# Substitutions in a minibinder against a bacterial tRNA methyltransferase

A tryptophan on a loop marked one edge of the binding site on the target, a tRNA (guanine(46)-N(7))-methyltransferase from Gammaproteobacteria. Beside it lay a leucine-rich helical surface bordered by basic side chains. All structures described here were computed, and every change in binding was a prediction rather than a measurement.

Target sequence: MPSSKKAYNAMLALADETGTGPIVDFGSGWGNFVIPMAKRNPQRQVIGYELSLLPWLSSTLLKKIARLKNLTLYRQNFHQVNLPATAVIVCYLYPQAMHKIKHQLLAKQPKVDFLISNNFALPSCQPEKIIRLDDFYKSPVYLYKIDKIKG

Starting minibinder, 93 residues: SNEMFEMIDEAVNGAEFLYEATMESIKEEDDKEAREEAVQGFEDFMEMMLDFLEEEIEKANDEYEDEYFELKDELKEEVEEYVEELKEYVENN

Modelled complex:
Amino acid sequence: MPSSKKAYNAMLALADETGTGPIVDFGSGWGNFVIPMAKRNPQRQVIGYELSLLPWLSSTLLKKIARLKNLTLYRQNFHQVNLPATAVIVCYLYPQAMHKIKHQLLAKQPKVDFLISNNFALPSCQPEKIIRLDDFYKSPVYLYKIDKIKG
Amino acid sequence: SNEMFEMIDEAVNGAEFLYEATMESIKEEDDKEAREEAVQGFEDFMEMMLDFLEEEIEKANDEYEDEYFELKDELKEEVEEYVEELKEYVENN
């Protein structure tokens, strides 16, 4: 799922506002978010999950070339992984996946601090912040503070 | 420096490896739309890699800058050939 450069820049900007905890990209794809994130924040752990072979292989190649020691890329299903404490989730996923992520966050109650989502909202959750992209559709990028969605 | 030449060499070898992996994936894929998406993903990724190299060459700002850009331009030509071959395969199969 390709995102615009504007979307990636907005996601990077929001991630910079989330402190120093690990960044976890659910569906890191071709590395358009994780690689620049790791490059600009060398002291911050960045983790990407991507099941598709070609995107994962591509992003792993560029991570190696760029010598990004703080970036780790797994070819695993992100619905089945354990998240580190104080993690920040980043994603660009269709609504069905957003429903599943919400359910997992509520059921497992992990110590995740924030979630950033491109274009698709967590269902029935109030975002902490919304960036509207300067594009034709004014596409949203959402920031959620996870302790607030628990109620 | 040796680090910049090594980085470019790794990109050249990596591009060829990724091209071969992409072609193999396309040959095993029956859905034309999925094949076209793989080609587009390869092309977009290679553009990102070339942009990354350009930034690093400018950042290095050393006496071999012209040689670095020449090697990057050679890689760009190779990538263009890879993309052409991938697109031709998808159109003909």

Two binder helices formed the starting interface. On helix 1, Phe17 and Leu18 met the target's Leu57, and Glu10 paired with its Arg67. On helix 2, Phe45, Met48 and Phe52 gathered around the target's Leu62, while Glu55 and Glu56 paired with its Lys39. Each step was made on the running best and compared with it, and only variants that came out ahead were carried forward.

## 1. F52Y

Binder Phe52, on helix 2, rested against target Lys39, Leu62 and Ala66. Changing it to tyrosine was predicted to be harmful. The variant could not be placed reliably on the target, perhaps because the added hydroxyl lacked room or a partner in this largely nonpolar spot.

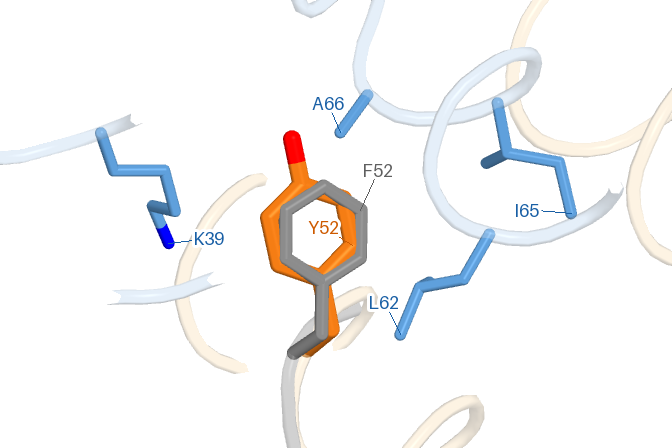
F52Y beside target Lys39, Leu62, Ile65 and Ala66, with the old side chain gray, the new one orange and target residues blue. Each close-up shows one of several predicted models, with close polar atoms joined by dashes; the description keeps to bonds found in a majority of the models.

## 2. F52E

Glutamate next replaced the same ring, putting an acid near target Lys39. Predicted binding was greatly reduced, and the arrangement of the complex became uncertain. Any attraction to the lysine was probably outweighed by the cost of stripping water from a carboxylate beside target Leu62 and Ala66.

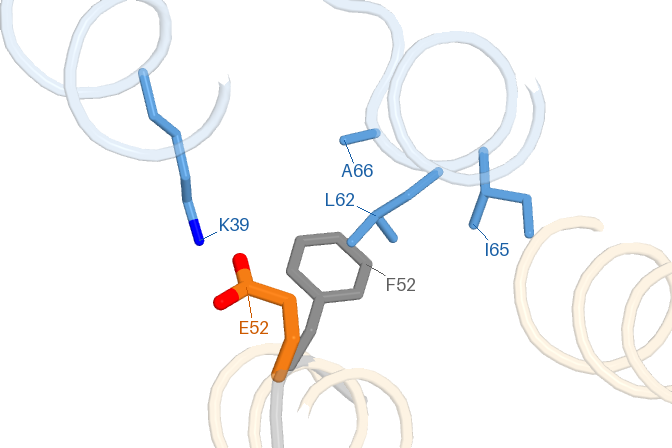
F52E, laid onto the earlier design's pose, with target Lys39, Leu62, Ile65 and Ala66.

## 3. F52D

Aspartate, the shorter acid, took the place of binder Phe52 over the same patch. It came out far behind in the prediction, with no dependable bound geometry. As with glutamate, the likely fault was exchanging a hydrophobic contact for a charge.

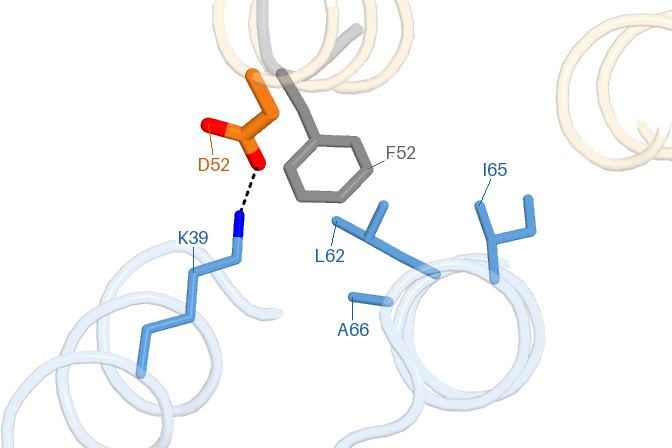
F52D with target Lys39, Leu62, Ile65 and Ala66.

## 4. D44N

Binder Asp44, on helix 2, had no persistent contact with the target and was changed to its amide. The substitution was computed to be favorable and entered the running best. Asn44 had no regular partner either, so the contacts did not explain the gain.

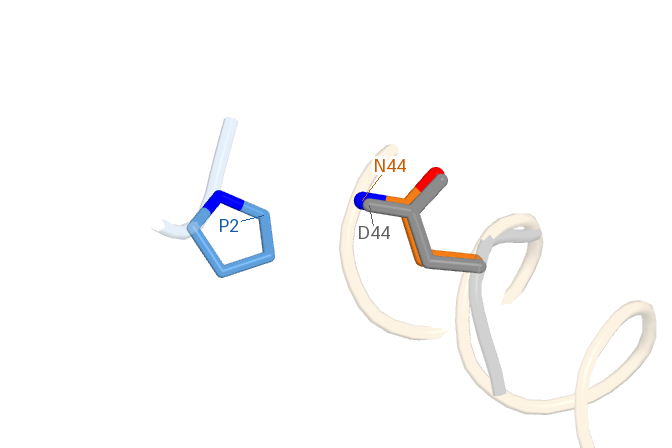
D44N with target Pro2.

## 5. F52Y

With Asn44 in the binder, tyrosine again replaced the ring lying against target Lys39, Leu62 and Ala66. This was predicted to be very harmful, and no reliable pose emerged. The hydroxyl apparently suited this background no better than the first.

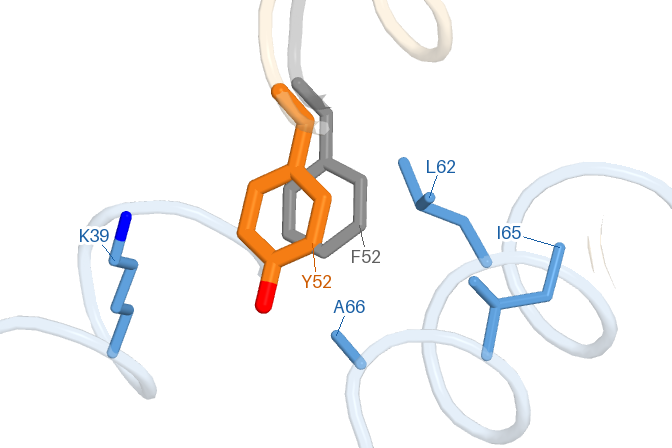
F52Y with target Lys39, Leu62, Ile65 and Ala66.

## 6. F17D

On helix 1, binder Phe17 leaned on target Leu57 and was replaced by aspartate. Predicted binding was improved, and the variant became the running best. Asp17 made no lasting contact, but binder Met49 now met target Leu61. The ring was evidently dispensable, and its removal may have let helix 2 settle differently.

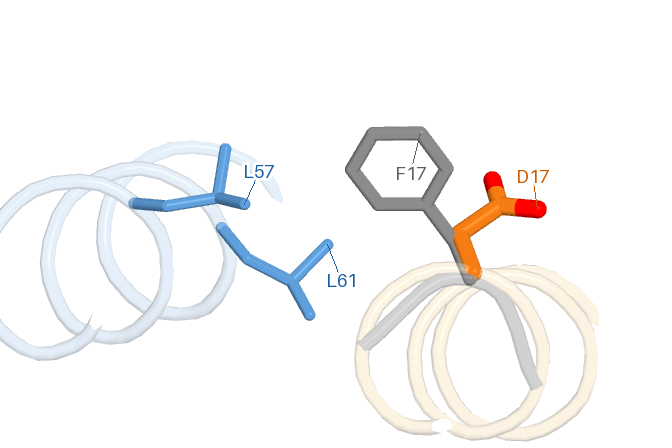
F17D with target Leu57 and Leu61.

## 7. S25F

Binder Ser25, on helix 1, only grazed target Leu54. Phenylalanine in its place was computed to be strongly unfavorable. The ring did engage Leu54, but binder Leu18 lost target Ser58, and binder Met48 lost target Asn32. The extra bulk probably made one local contact at the expense of the wider fit.

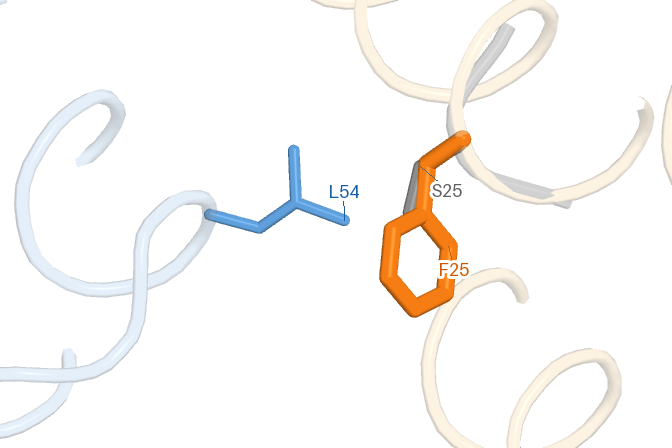
S25F with target Leu54.

## 8. E3Q

Glutamine replaced binder Glu3, which lay early in helix 1 without a regular target partner. Predicted binding was essentially unchanged, and the substitution was not kept. Gln3 also stayed clear of the target, suggesting that this charge mattered little. Elsewhere, binder Lys59 approached the like-charged target Lys39 without evident net cost.

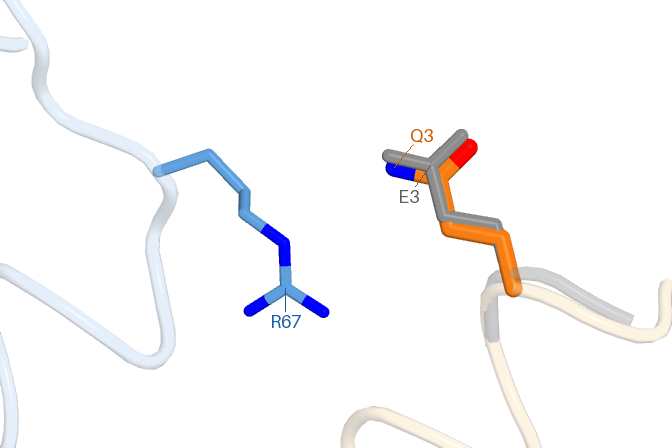
E3Q with target Arg67.

## 9. E10Q

The same exchange was made at binder Glu10, the helix 1 residue that formed a salt bridge with target Arg67. The variant came out far behind in the prediction. Gln10 merely brushed target Ile65, and binder Glu3 took over the arginine. That replacement bridge apparently could not make up for the original.

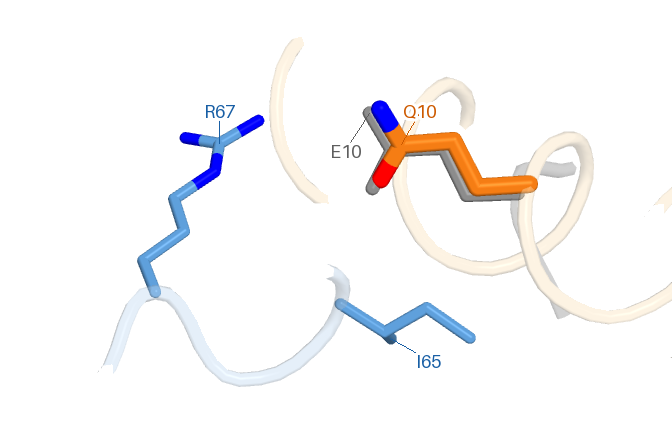
E10Q with target Ile65 and Arg67.

## 10. A11I

Binder Ala11, on helix 1, made glancing contact with target Ile65. Enlarging it to isoleucine was predicted to be harmful. The two isoleucines did pack together, so the new contact did not account for the loss. A branched side chain may have crowded a place better suited to a methyl group.

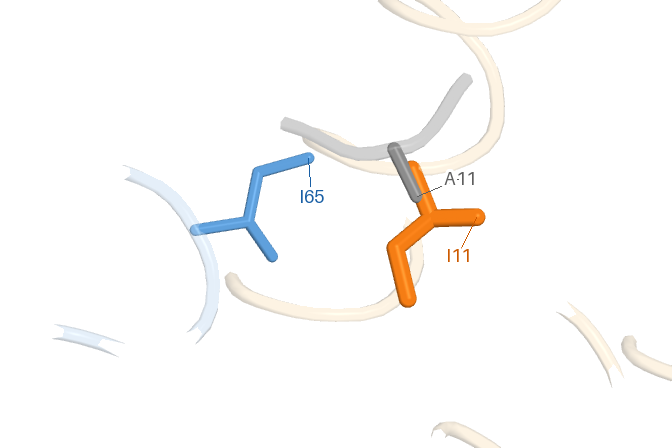
A11I with target Ile65.

## 11. D17F/E24K/F52Y

This step restored the binder's Phe17, reversed the charge of Glu24 and put tyrosine at position 52. Asp17 and Glu24, on helix 1, had no stable target contacts, whereas Phe52 lay against target Leu62 and Ala66. Predicted binding was greatly reduced, and the complex could not be modelled with confidence. Tyr52 was the obvious suspect from earlier steps, although the three effects could not be separated.

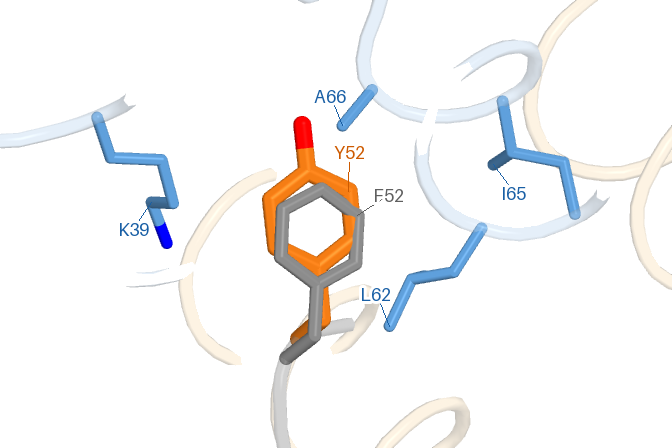
F52Y, one of the three substitutions, with target Lys39, Leu62, Ile65 and Ala66.

## 12. E3Y/M48L/F52I

Tyrosine replaced the binder's unengaged Glu3. On helix 2, leucine replaced Met48, which touched target Asn32 and Leu62, and isoleucine replaced Phe52, which touched target Leu62 and Ala66. The combination was predicted to be helpful, and all three substitutions passed into the running best.

Tyr3 skimmed target Arg67, Leu48 kept both of the methionine's partners, and Ile52 kept only target Ala66. Binder Ala11 and Leu18 gained packing against target Ile65 and Leu61, respectively, and binder Asn44 formed a hydrogen bond to target Asn32. Meanwhile, binder Phe45 left target Trp30 and Ser58, and binder Met49 left target Leu61. The interface seemed to have reseated, and no single substitution could be credited.

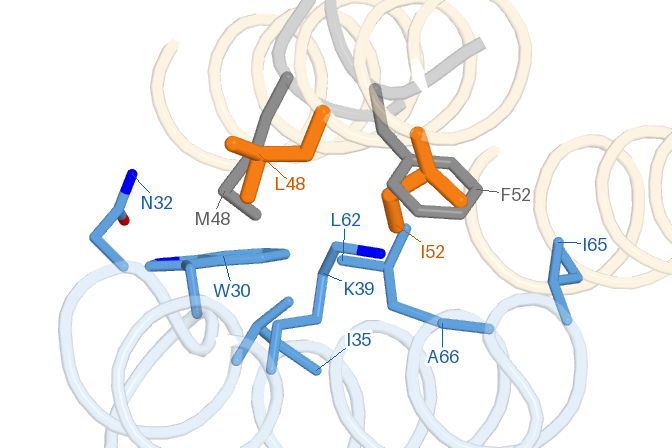
M48L/F52I with target residues including Asn32, Leu62 and Ala66.

## 13. L48M

Binder Leu48, lying against target Asn32 and Leu62, was returned to methionine. The reversion came out ahead in the prediction and became the running best. Met48 held both contacts and also reached target Ile35, while binder Phe45 gained target Ser58 and Leu61. The longer, more flexible chain probably fitted this surface better, implying that the preceding combination had gained despite its leucine.

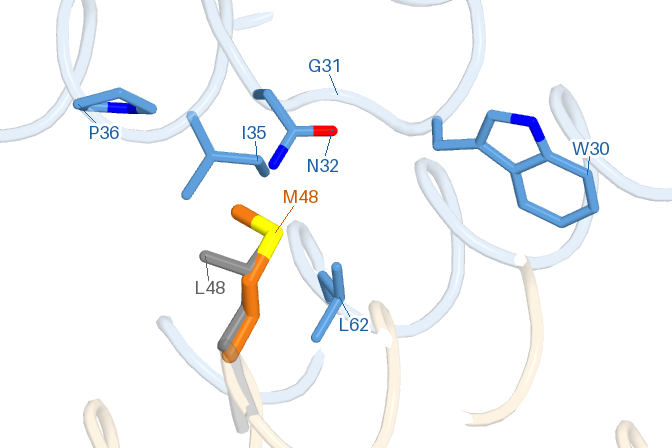
L48M with target residues including Asn32, Ile35 and Leu62.

## 14. Y3I

Binder Tyr3, in light contact with target Arg67, was changed to isoleucine. This was predicted to be harmless but brought no clear gain, so tyrosine stayed. Ile3 touched the arginine just as lightly, while binder Glu6 formed a salt bridge with it and binder Met7 lay against it. These peripheral contacts seemingly added little.

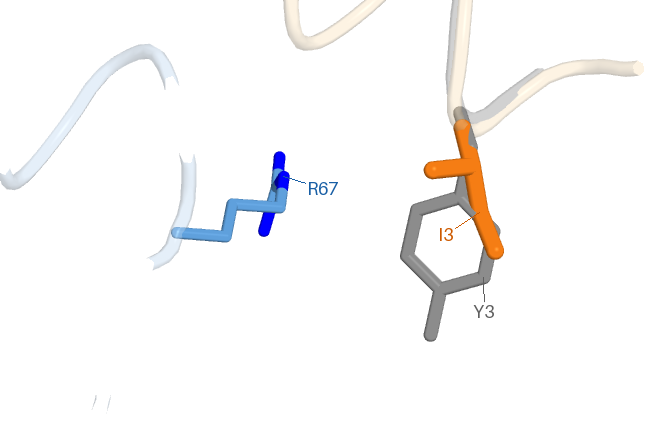
Y3I with target Arg67.

## 15. E37R

Binder Glu37, on helix 2, just reached target Trp30 and was switched to arginine. Predicted binding was about the same, and the running best stood. Arginine can stack against an indole ring, but here the contact remained marginal, which probably explained why either charge was tolerated.

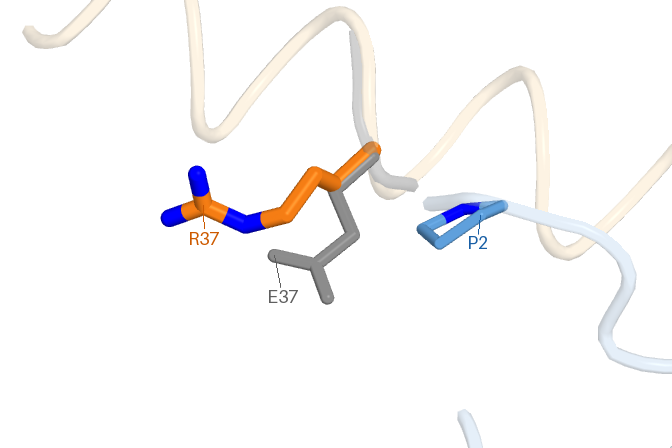
E37R with target Pro2.

## 16. G41Q

Binder Gly41, on helix 2, lay in faint contact with target Trp30 and Ser58. Introducing glutamine was computed to be highly unfavorable. No trustworthy pose remained to inspect, but the absence of a side chain may have been what let the helix approach closely.

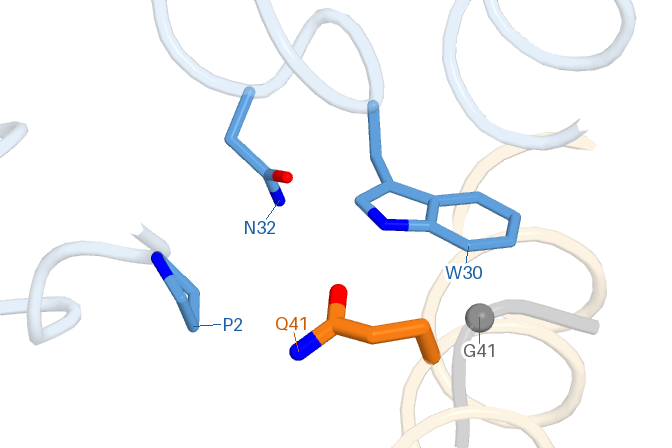
G41Q with target Pro2, Trp30 and Asn32.

## 17. E6W

Tryptophan replaced binder Glu6, a helix 1 residue at the fringe of target Arg67. Predicted binding was sharply reduced, and the binder's placement became uncertain. So slight an original contact did not explain the loss, though added bulk or a less acidic surface near the arginine might have contributed.

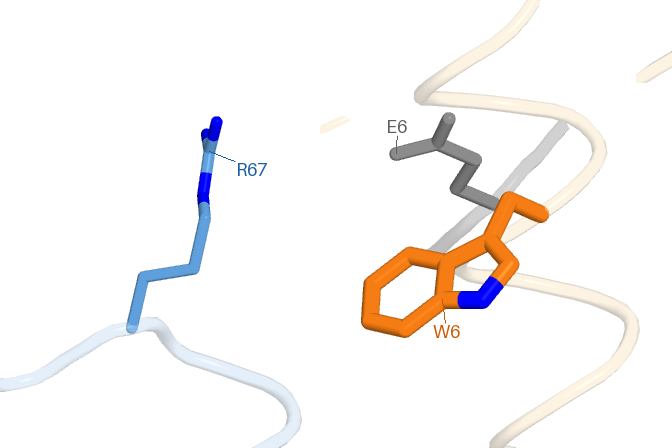
E6W with target Arg67.

## What the target wanted from a binder

The best design overall came from step 13. It carried E3Y/F17D/D44N/F52I, had a confidently modelled interface and came out far ahead of the start in the prediction.

Final sequence: SNYMFEMIDEAVNGAEDLYEATMESIKEEDDKEAREEAVQGFENFMEMMLDILEEEIEKANDEYEDEYFELKDELKEEVEEYVEELKEYVENN

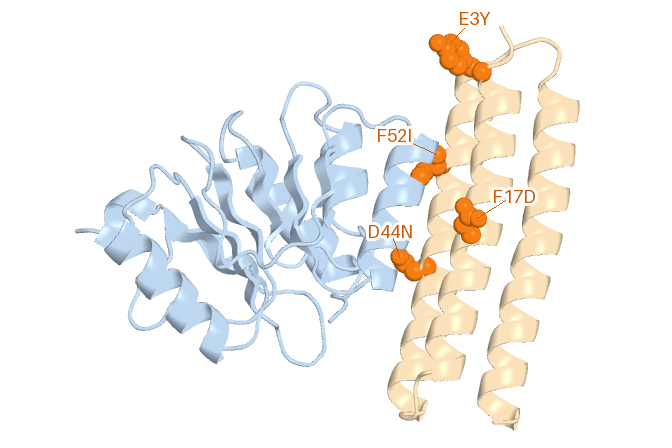
The whole final complex, with the target pale blue, the binder pale orange and side chains that differ from the start as orange spheres.

The predictions favored a nonpolar center on binder helix 2. Methionine was preferred to leucine at position 48, against target Asn32, Ile35 and Leu62. Position 52, over target Ala66, accepted phenylalanine or isoleucine, although isoleucine was introduced only in combination. Binder Phe45 covered target Ser58, Leu61, Leu62 and Ile65, and Leu18 on binder helix 1 covered target Leu57 and Ser58, but neither was varied.

Around this center, the predictions favored an acid at binder position 10 for target Arg67, and asparagine over aspartate at 44, where it ultimately hydrogen-bonded to target Asn32. Aspartate was preferred to phenylalanine at binder position 17. Binder Glu55 and Glu56 supplied salt bridges to target Lys39, though their importance was untested.

In the binder, the predictions disfavored tyrosine or an acid at 52, neutralizing Glu10, tryptophan at 6, and the larger side chains tried at Ala11, Ser25 and Gly41. Keeping those three residues small appeared to serve the overall fit better than adding bulk to reach the target.